Interviewer: The target is the HTH OST-type domain of bovine meiosis regulator and mRNA stability factor 1: SLKTFAPQVHSLLQTHEGTVPLLSFPDCYAAEFGELEIVQENRGGGVPLEHLITCVPGVNIATAQNGVKVVKWIHNKP

The starting design, our first template, is an 87-residue minibinder: SLPRIMAQMEAIKKFKEYMKLYENGDEKALYEIAGEVLDVIEKMPDYATKYSWLKEAVEDGSQEMIVSVLNSTMNAFADEIAAAKNS

Modelled complex:
């Protein structure tokens, strides 16, 4: 459920200084909240996890030139 | 496939139009475009989670979540369209 998932993603960003590497996200999430069920759906050829994470208000994915991606706040507060 | 890509392109165009109406105070426009996007992804198994989440957001009446899921869905459409152009 998005209503459950969104606050959990917000909490992860708050405890990880506003960024979590996308490759680490499933492990970081599982450590706090249990297994991430939508990762299993992506293994079945669904929409990539990054596009599910960006459904969360205020959260986006930054992509480096080499394809390294991080989950981050859309608007970093100074 | 081409028909899927064309449906995604049409959805993006309508999304931009309806979001202008929504931003000008037409709250009904948000629900109308959400419904159209639900119709587009309803038969796309790879969008099953986005379908469920958009439907949940609409049923809950959370406009913030509707906008967020719609923006994310349009970005996913755009990425797929771009990939199709490069293949």
């Amino acid at each position: 459920s998005l209503k459950t998932f969104a606050p959990q993603v917000h909490s992860l960003l708050q405890t990880h200084e506003g960024t979590v590497p996308l490759l680490s996200f499933p492990d970081c999430y599982a450590a706090e909240f249990g297994e991430l069920e939508i990762v299993q759906e992506n293994r079945g050829g669904g929409v990539p996890l990054e596009h599910l994470i960006t459904c969360v208000p205020g959260v986006n994915i930054a992509t480096a030139q080499n394809g390294v991606k991080v989950v981050k706040w859309i608007h970093n507060k100074p | 496939s081409l028909p899927r890509i064309m449906a995604q392109m049409e959805a993006i165009k309508k999304f931009k139009e309806y979001m202008k109406l929504y931003e000008n105070g037409d709250e009904k426009a948000l629900y109308e475009i959400a419904g159209e996007v639900l119709d587009v992804i309803e038969k796309m198994p790879d969008y099953a989670t986005k379908y469920s989440w958009l439907k949940e957001a609409v049923e809950d009446g959370s406009q913030e979540m509707i906008v967020s899921v719609l923006n994310s869905t349009m970005n996913a459409f755009a990425d797929e369209i771009a990939a199709a152009k490069n293949s």

Where do they meet?

Designer: Binder helices 3 and 4 cover a largely nonpolar target patch formed by Leu2, Phe5, Ile38, Leu52 and Cys55. Around it lie the target's Ser1, Lys3, Glu41, His51, Thr54 and Pro57. Every structure and binding outcome here is computed, and none comes from measurement.

Interviewer: Binder Asp79, on helix 4, grazes target His51. Is the D79Y candidate worse at binding than the template?

Designer: Yes, probably worse in the prediction, so the template stays. The tyrosine only brushes target Pro48 and His51, which suggests that this edge of the site offers little to bury a large ring against.

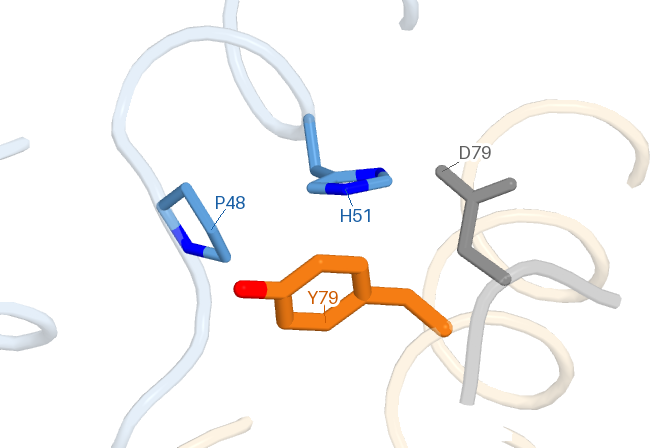
D79Y beside target Pro48 and His51, with the old side chain gray, the new one orange and target residues blue. The close-ups each come from a single predicted structure, whose polar contacts are dashed; the description keeps to bonds found in a majority of the models.

Interviewer: Binder Lys50, on helix 3, rests against target His51 and Cys55 and hydrogen-bonds to the His51 backbone. Would K50M bind weaker or stronger?

Designer: Far stronger, by prediction, and it becomes the template. Methionine nestles against target Val47, His51 and Leu52, while binder Ser72 gains hydrogen bonds to the target backbone at Thr54 and Cys55. A flexible nonpolar chain likely suits this greasy surface better than a charge that needs water around it.

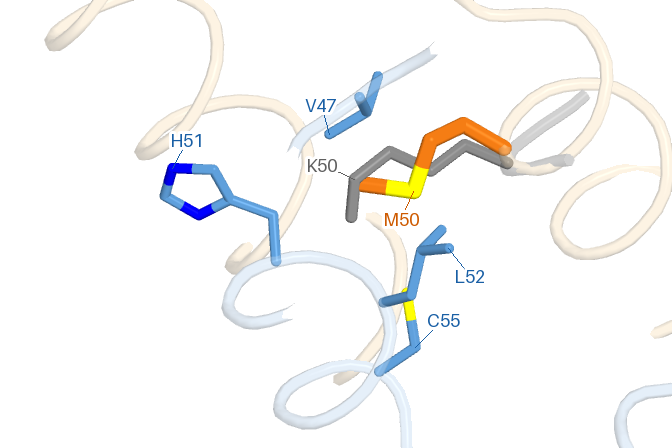
K50M with target Val47, His51, Leu52 and Cys55.

Interviewer: On binder helix 4, Val69 touches target Cys55, and Asn75 skims target His51. Would ordering V69M with N75H give me a better binder?

Designer: No, a far worse one is predicted. Met69 reaches target Leu2 as well as Cys55, and binder His75 stays peripheral. But binder Glu56 loses its hold on target Leu2, and binder Met50 leaves target Leu52. The longer chain at 69 may crowd the interface, though the two changes aren't separated.

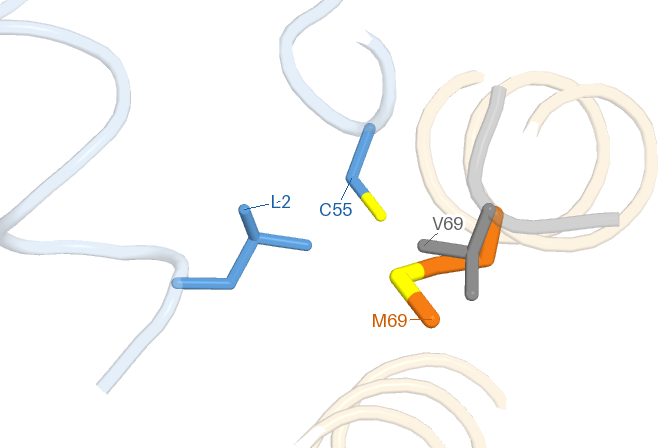
V69M with target Leu2 and Cys55.

Interviewer: Binder Trp53, on helix 3, contacts target Leu2, Phe5, Ile38, Leu52 and Cys55. If W53F were the only difference, would binding remain the same?

Designer: Yes, it's expected to stay about the same, and the template keeps tryptophan. Phenylalanine retains those partners except Ile38, which binder Thr49 now touches. The smaller aromatic ring apparently covers enough of the patch.

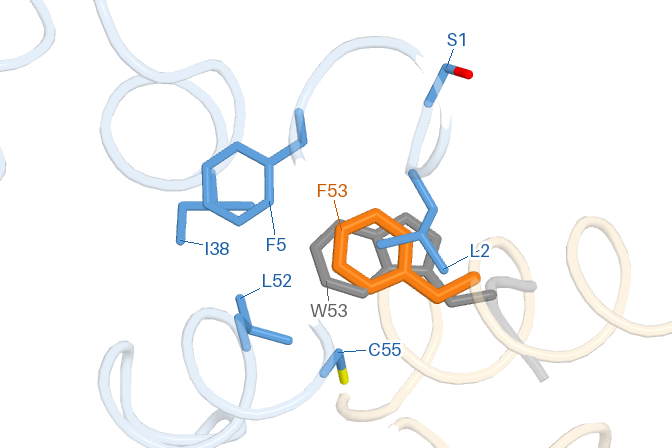
W53F with target Leu2, Phe5, Ile38, Leu52 and Cys55.

Interviewer: Binder loop residue Asp46 shares a backbone hydrogen bond with target Val47, and Thr49, on binder helix 3, touches target Leu52. In the model, does D46P with T49I tighten or loosen the complex?

Designer: It tightens it slightly, and both changes enter the template. Pro46 keeps the backbone bond and leans on target Gly46, while Ile49 contacts target Ile38 alongside Leu52. Extra nonpolar contact or a stiffer loop could help, but neither change can take the credit alone.

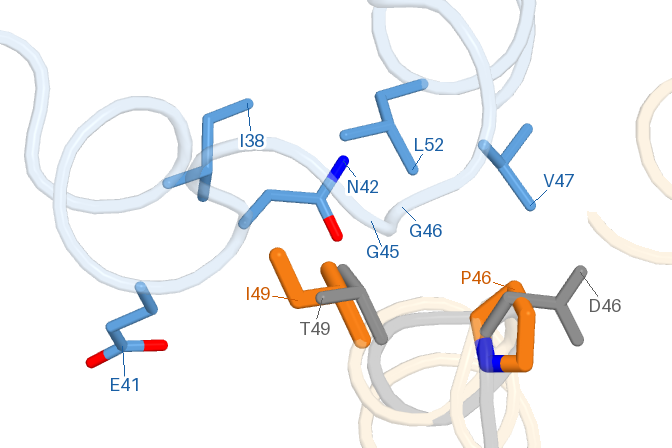
D46P and T49I with target Ile38, Gly46, Val47 and Leu52.

Interviewer: Binder Trp53 now touches target Ser1 as well as the nonpolar patch. Binder Asp79 hydrogen-bonds to target His51, near the like charge of target Glu50. Is binding impaired by W53Y with D79N?

Designer: No, predicted binding is preserved, and the template stands. Tyr53 keeps target Ser1, Leu2, Phe5 and Cys55 but loses Ile38 and Leu52. Asn79 keeps the hydrogen bond without the charge repulsion. Both changes may be harmless, or their effects may cancel.

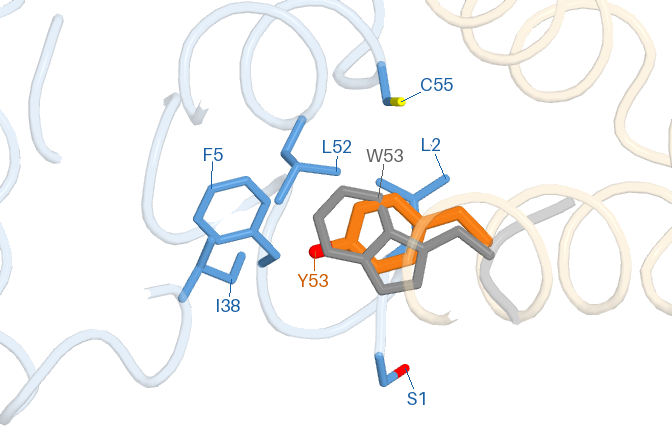
W53Y with target Ser1, Leu2, Phe5, Ile38, Leu52 and Cys55.

Interviewer: Binder Ser72, on helix 4, hydrogen-bonds to the target backbone at His51, Thr54 and Cys55, and to the Thr54 side chain. Is S72Q worse at binding than the template?

Designer: Yes, far worse in the model. Glutamine bonds to the side chains of target His51 and Thr54, but the backbone bonds disappear. It is probably too long to put its polar group where serine's hydroxyl sits.

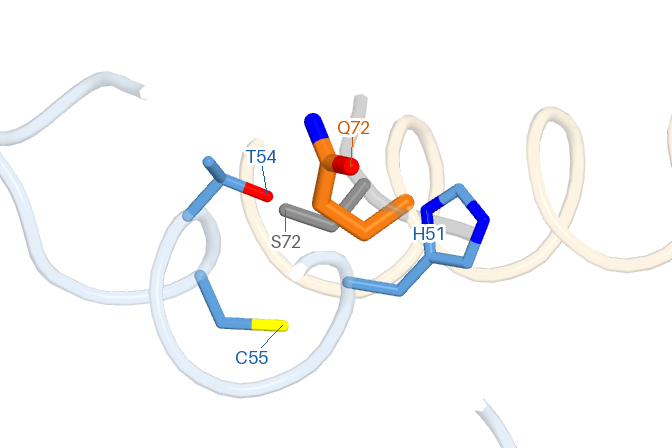
S72Q with target His51, Thr54 and Cys55.

Interviewer: Binder Met65, on helix 4, lies against target Leu2 and Pro57. Would M65T bind weaker or stronger?

Designer: Probably neither; the predictions are roughly equal, so methionine stays. The shorter threonine hardly reaches either partner, suggesting that this packing contributes little.

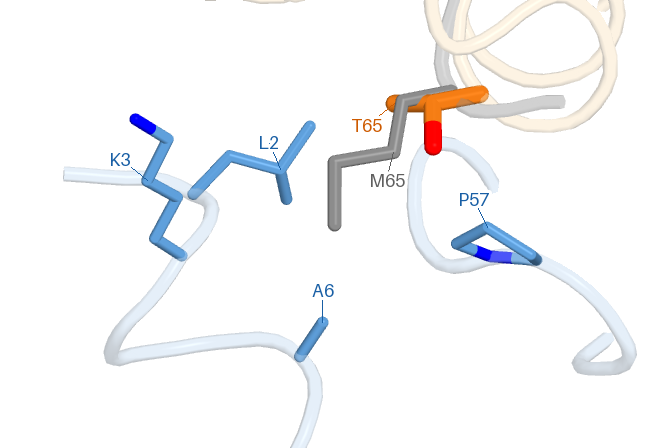
M65T with target Leu2, Lys3, Ala6 and Pro57.

Interviewer: Binder Trp53 still spans target Ser1 and the nonpolar patch. With Pro46 and Ile49 in the template, would ordering W53F give me a better binder?

Designer: No, an equivalent one is predicted, and tryptophan remains. Phenylalanine contacts target Leu2, Phe5, Ile38 and Cys55, giving up Ser1 and Leu52. Each aromatic ring at this position keeps Leu2, Phe5 and Cys55, so those may be the partners that matter.

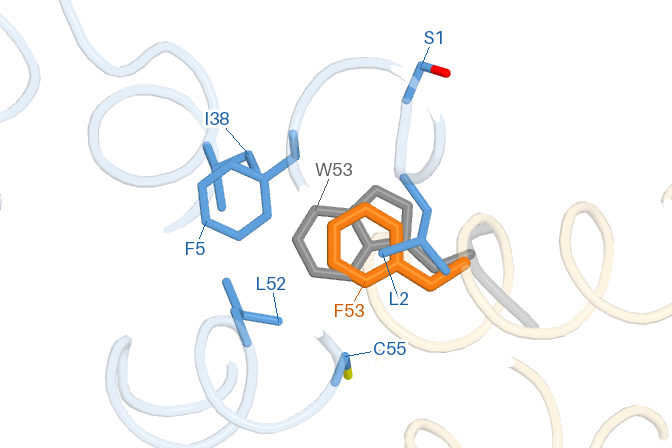
W53F with target Ser1, Leu2, Phe5, Ile38, Leu52 and Cys55.

Interviewer: Binder Pro46 meets target Gly46 and Val47, and Glu64, on binder helix 4, touches target Pro57. If P46H and E64I were the only differences, would binding remain the same?

Designer: Yes, about the same by prediction, and neither is adopted. His46 keeps the Gly46 contact and the backbone bond to Val47, and Ile64 still touches Pro57. A bond between backbones needs no particular side chain, which may explain the tolerance at binder position 46.

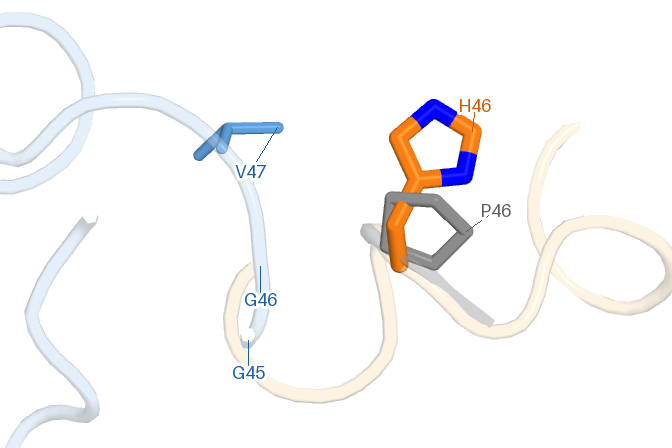
P46H with target Gly45, Gly46 and Val47.

Interviewer: Binder Ser68, on helix 4, sits against target Cys55 and Pro57. In the model, does S68W tighten or loosen the complex?

Designer: It tightens it slightly, making this candidate the template. Tryptophan gives up Cys55 and spreads over target Val56, Pro57, Gly58 and Ile74. Its broad ring plausibly covers loop surface beyond serine's reach.

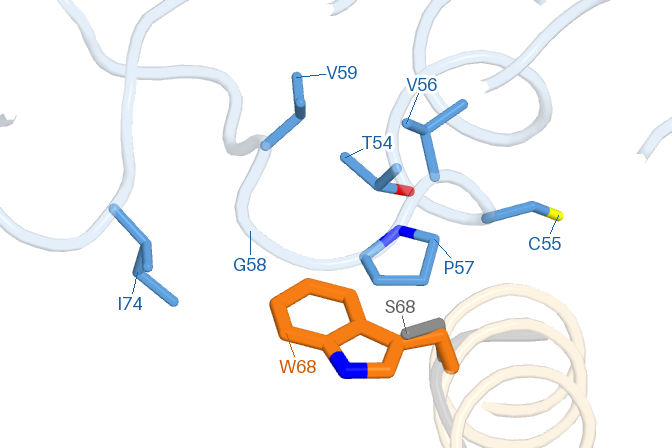
S68W with target Cys55, Val56, Pro57, Gly58 and Ile74.

Interviewer: Binder Trp53 covers the nonpolar patch, and binder Ser72 bonds to target His51, Thr54 and Cys55. Is binding impaired by W53L with S72F?

Designer: Yes, predicted binding is severely impaired. The model can't place this candidate reliably, so there are no new contacts to interpret. Phenylalanine at 72 lacks a hydroxyl and may be too bulky, while leucine at 53 removes the aromatic ring. Either or both could be responsible.

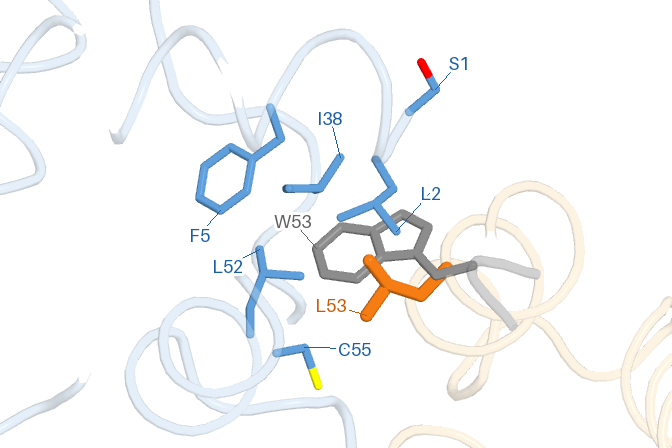
W53L with target Leu2, Phe5, Ile38, Leu52 and Cys55.

Interviewer: Binder Trp68 lies across target Val56, Pro57, Gly58 and Ile74. Is W68P worse at binding than the template?

Designer: Yes, slightly worse as modelled. Proline touches only target Cys55 and Pro57, and binder Glu56 loses its bonds to the target backbone at Leu2 and Lys3. Besides covering less surface, proline lacks a backbone amide hydrogen and may distort helix 4.

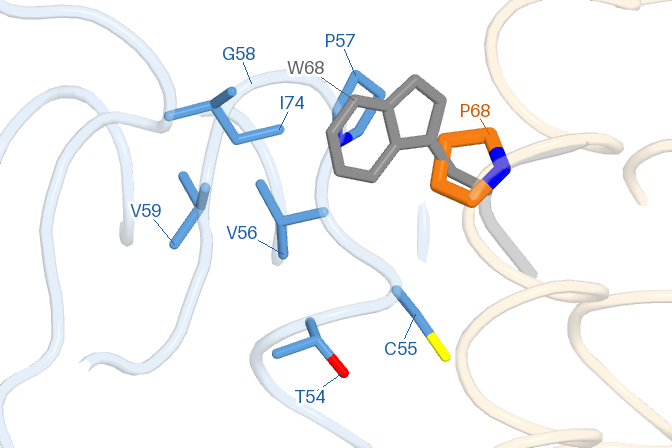
W68P with target Cys55, Val56, Pro57, Gly58 and Ile74.

Interviewer: Binder Ala76, on helix 4, touches target His51. Would A76V bind weaker or stronger?

Designer: Probably neither; computed binding is roughly equal, and alanine stays. Valine adds contact with target Val47, but binder Ser72 loses its bonds to the target backbone at Thr54 and Cys55. The gain and loss may offset each other.

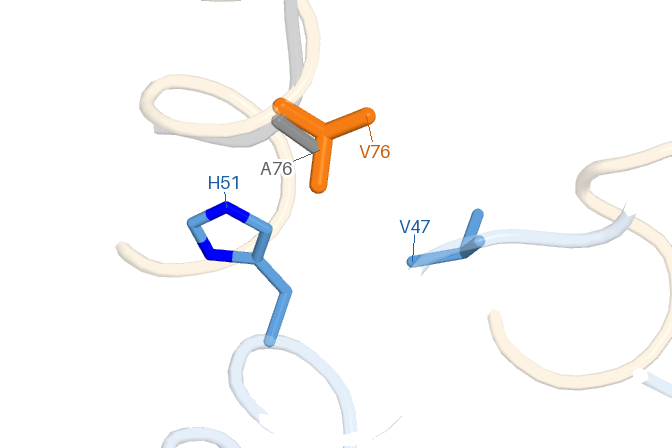
A76V with target Val47 and His51.

Interviewer: Binder Ile49 contacts target Ile38, Glu41 and Leu52. Would ordering the reversal I49T give me a better binder?

Designer: No, an equivalent one is expected, so isoleucine remains. Threonine keeps Leu52 and hydrogen-bonds to Glu41, perhaps making up for lost packing. This hints that the earlier paired gain doesn't depend on isoleucine, although the template now differs at 68.

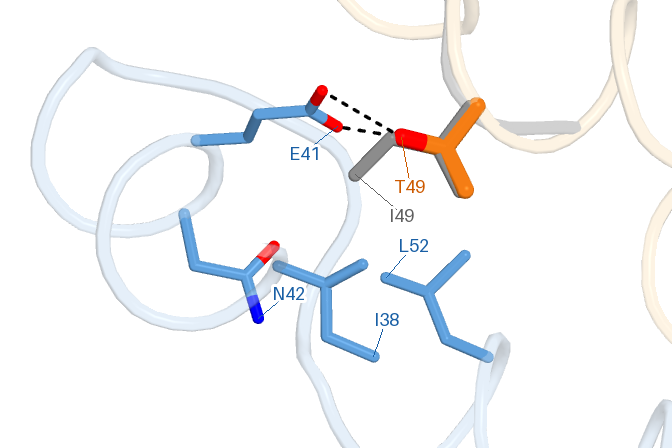
I49T with target Ile38, Glu41, Asn42 and Leu52.

Interviewer: Binder Lys16, on helix 1, has no lasting contact with the target. If K16E were the only difference, would binding remain the same?

Designer: Yes, essentially the same in the prediction, and the template is unchanged. Glutamate finds no regular partner either, so the charge reversal is presumably too distant to matter.

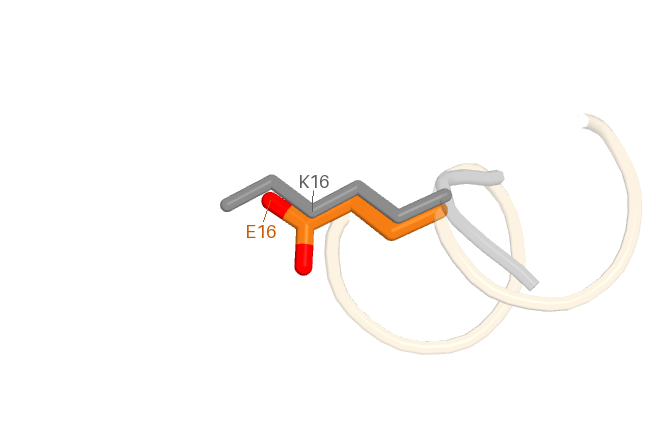
K16E, with no target residue near enough to draw.

Interviewer: Binder Ser72 still bonds to target His51, Thr54 and Cys55. In the model, does S72T tighten or loosen the complex?

Designer: It loosens it greatly. Threonine keeps the bonds to Thr54 and Cys55, but presses against His51 and loses the bond to its backbone. That modest shift doesn't fully explain so large a drop. The extra methyl group may crowd a spot sized for serine.

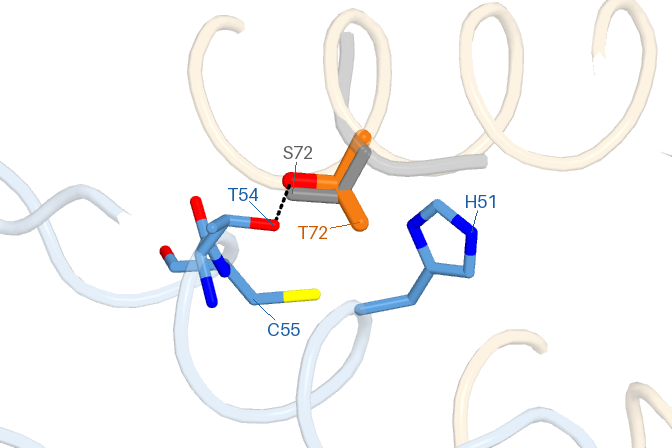
S72T with target His51, Thr54 and Cys55.

Interviewer: Binder Phe15, on helix 1, has no consistent target partner, while binder Trp68 covers target Val56, Pro57, Gly58 and Ile74. Is binding impaired by F15H with W68S?

Designer: No, it's predicted to be preserved, and the template stays. His15 remains off the interface. Ser68 touches target Cys55 and Pro57 and bonds to the Cys55 backbone, and binder Met50 also reaches Cys55. These contacts may compensate for the missing ring, whose advantage is only slight, though an effect of F15H can't be excluded.

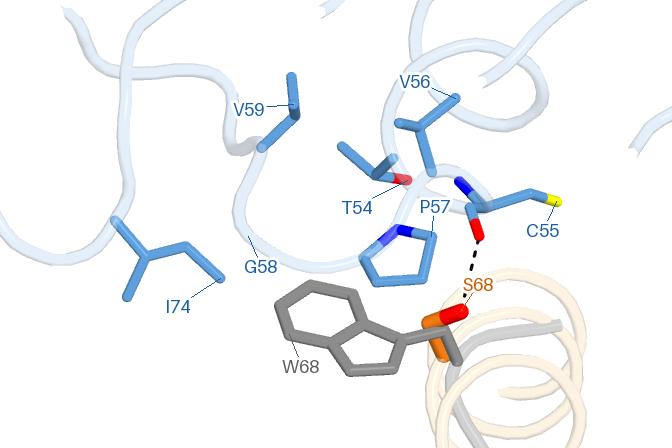
W68S with target Cys55, Val56, Pro57, Gly58 and Ile74.

Interviewer: Which design comes out best overall?

Designer: The one carrying D46P, T49I, K50M and S68W. It is predicted to bind far better than the start, with a confidently modelled interface. Its sequence is: SLPRIMAQMEAIKKFKEYMKLYENGDEKALYEIAGEVLDVIEKMPPYAIMYSWLKEAVEDGSQEMIVWVLNSTMNAFADEIAAAKNS

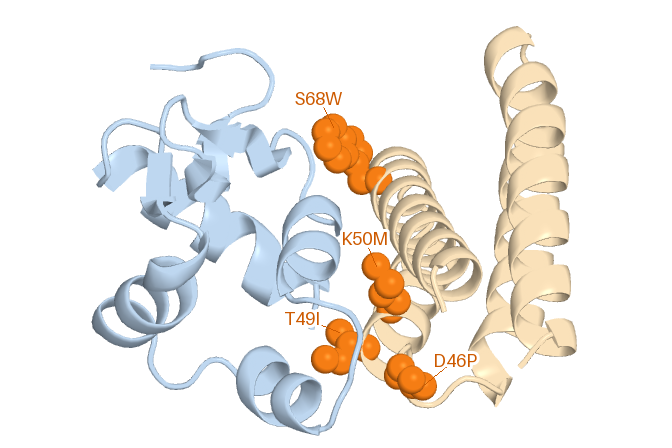
The whole final complex, with the target pale blue, the binder pale orange and side chains that differ from the start as orange spheres.

Interviewer: What does this target want from a binder?

Designer: The predictions favor an interface carried by binder positions 50, 53 and 72. At 50, they favor nonpolar methionine against target Val47, His51 and Leu52, the largest gain here. At 53, they accept tryptophan, phenylalanine or tyrosine as an aromatic ring over target Leu2, Phe5 and Cys55. At 72, they favor serine, whose small hydroxyl group reaches the target backbone.

Around that core, tryptophan at binder position 68 and the pairing of Pro46 with Ile49 bring small predicted gains, though alternatives do comparably. Binder Glu56 and Asp60 supply polar contacts to the target's first residues, including a salt bridge from Asp60 to target Lys3, but their importance is untested. Binder positions 16, 64, 65 and 76 tolerate the changes tried.

The predictions argue against enlarging binder Ser72, even to threonine, and against combining V69M with N75H. They also mildly disfavor proline at 68, and probably tyrosine at 79.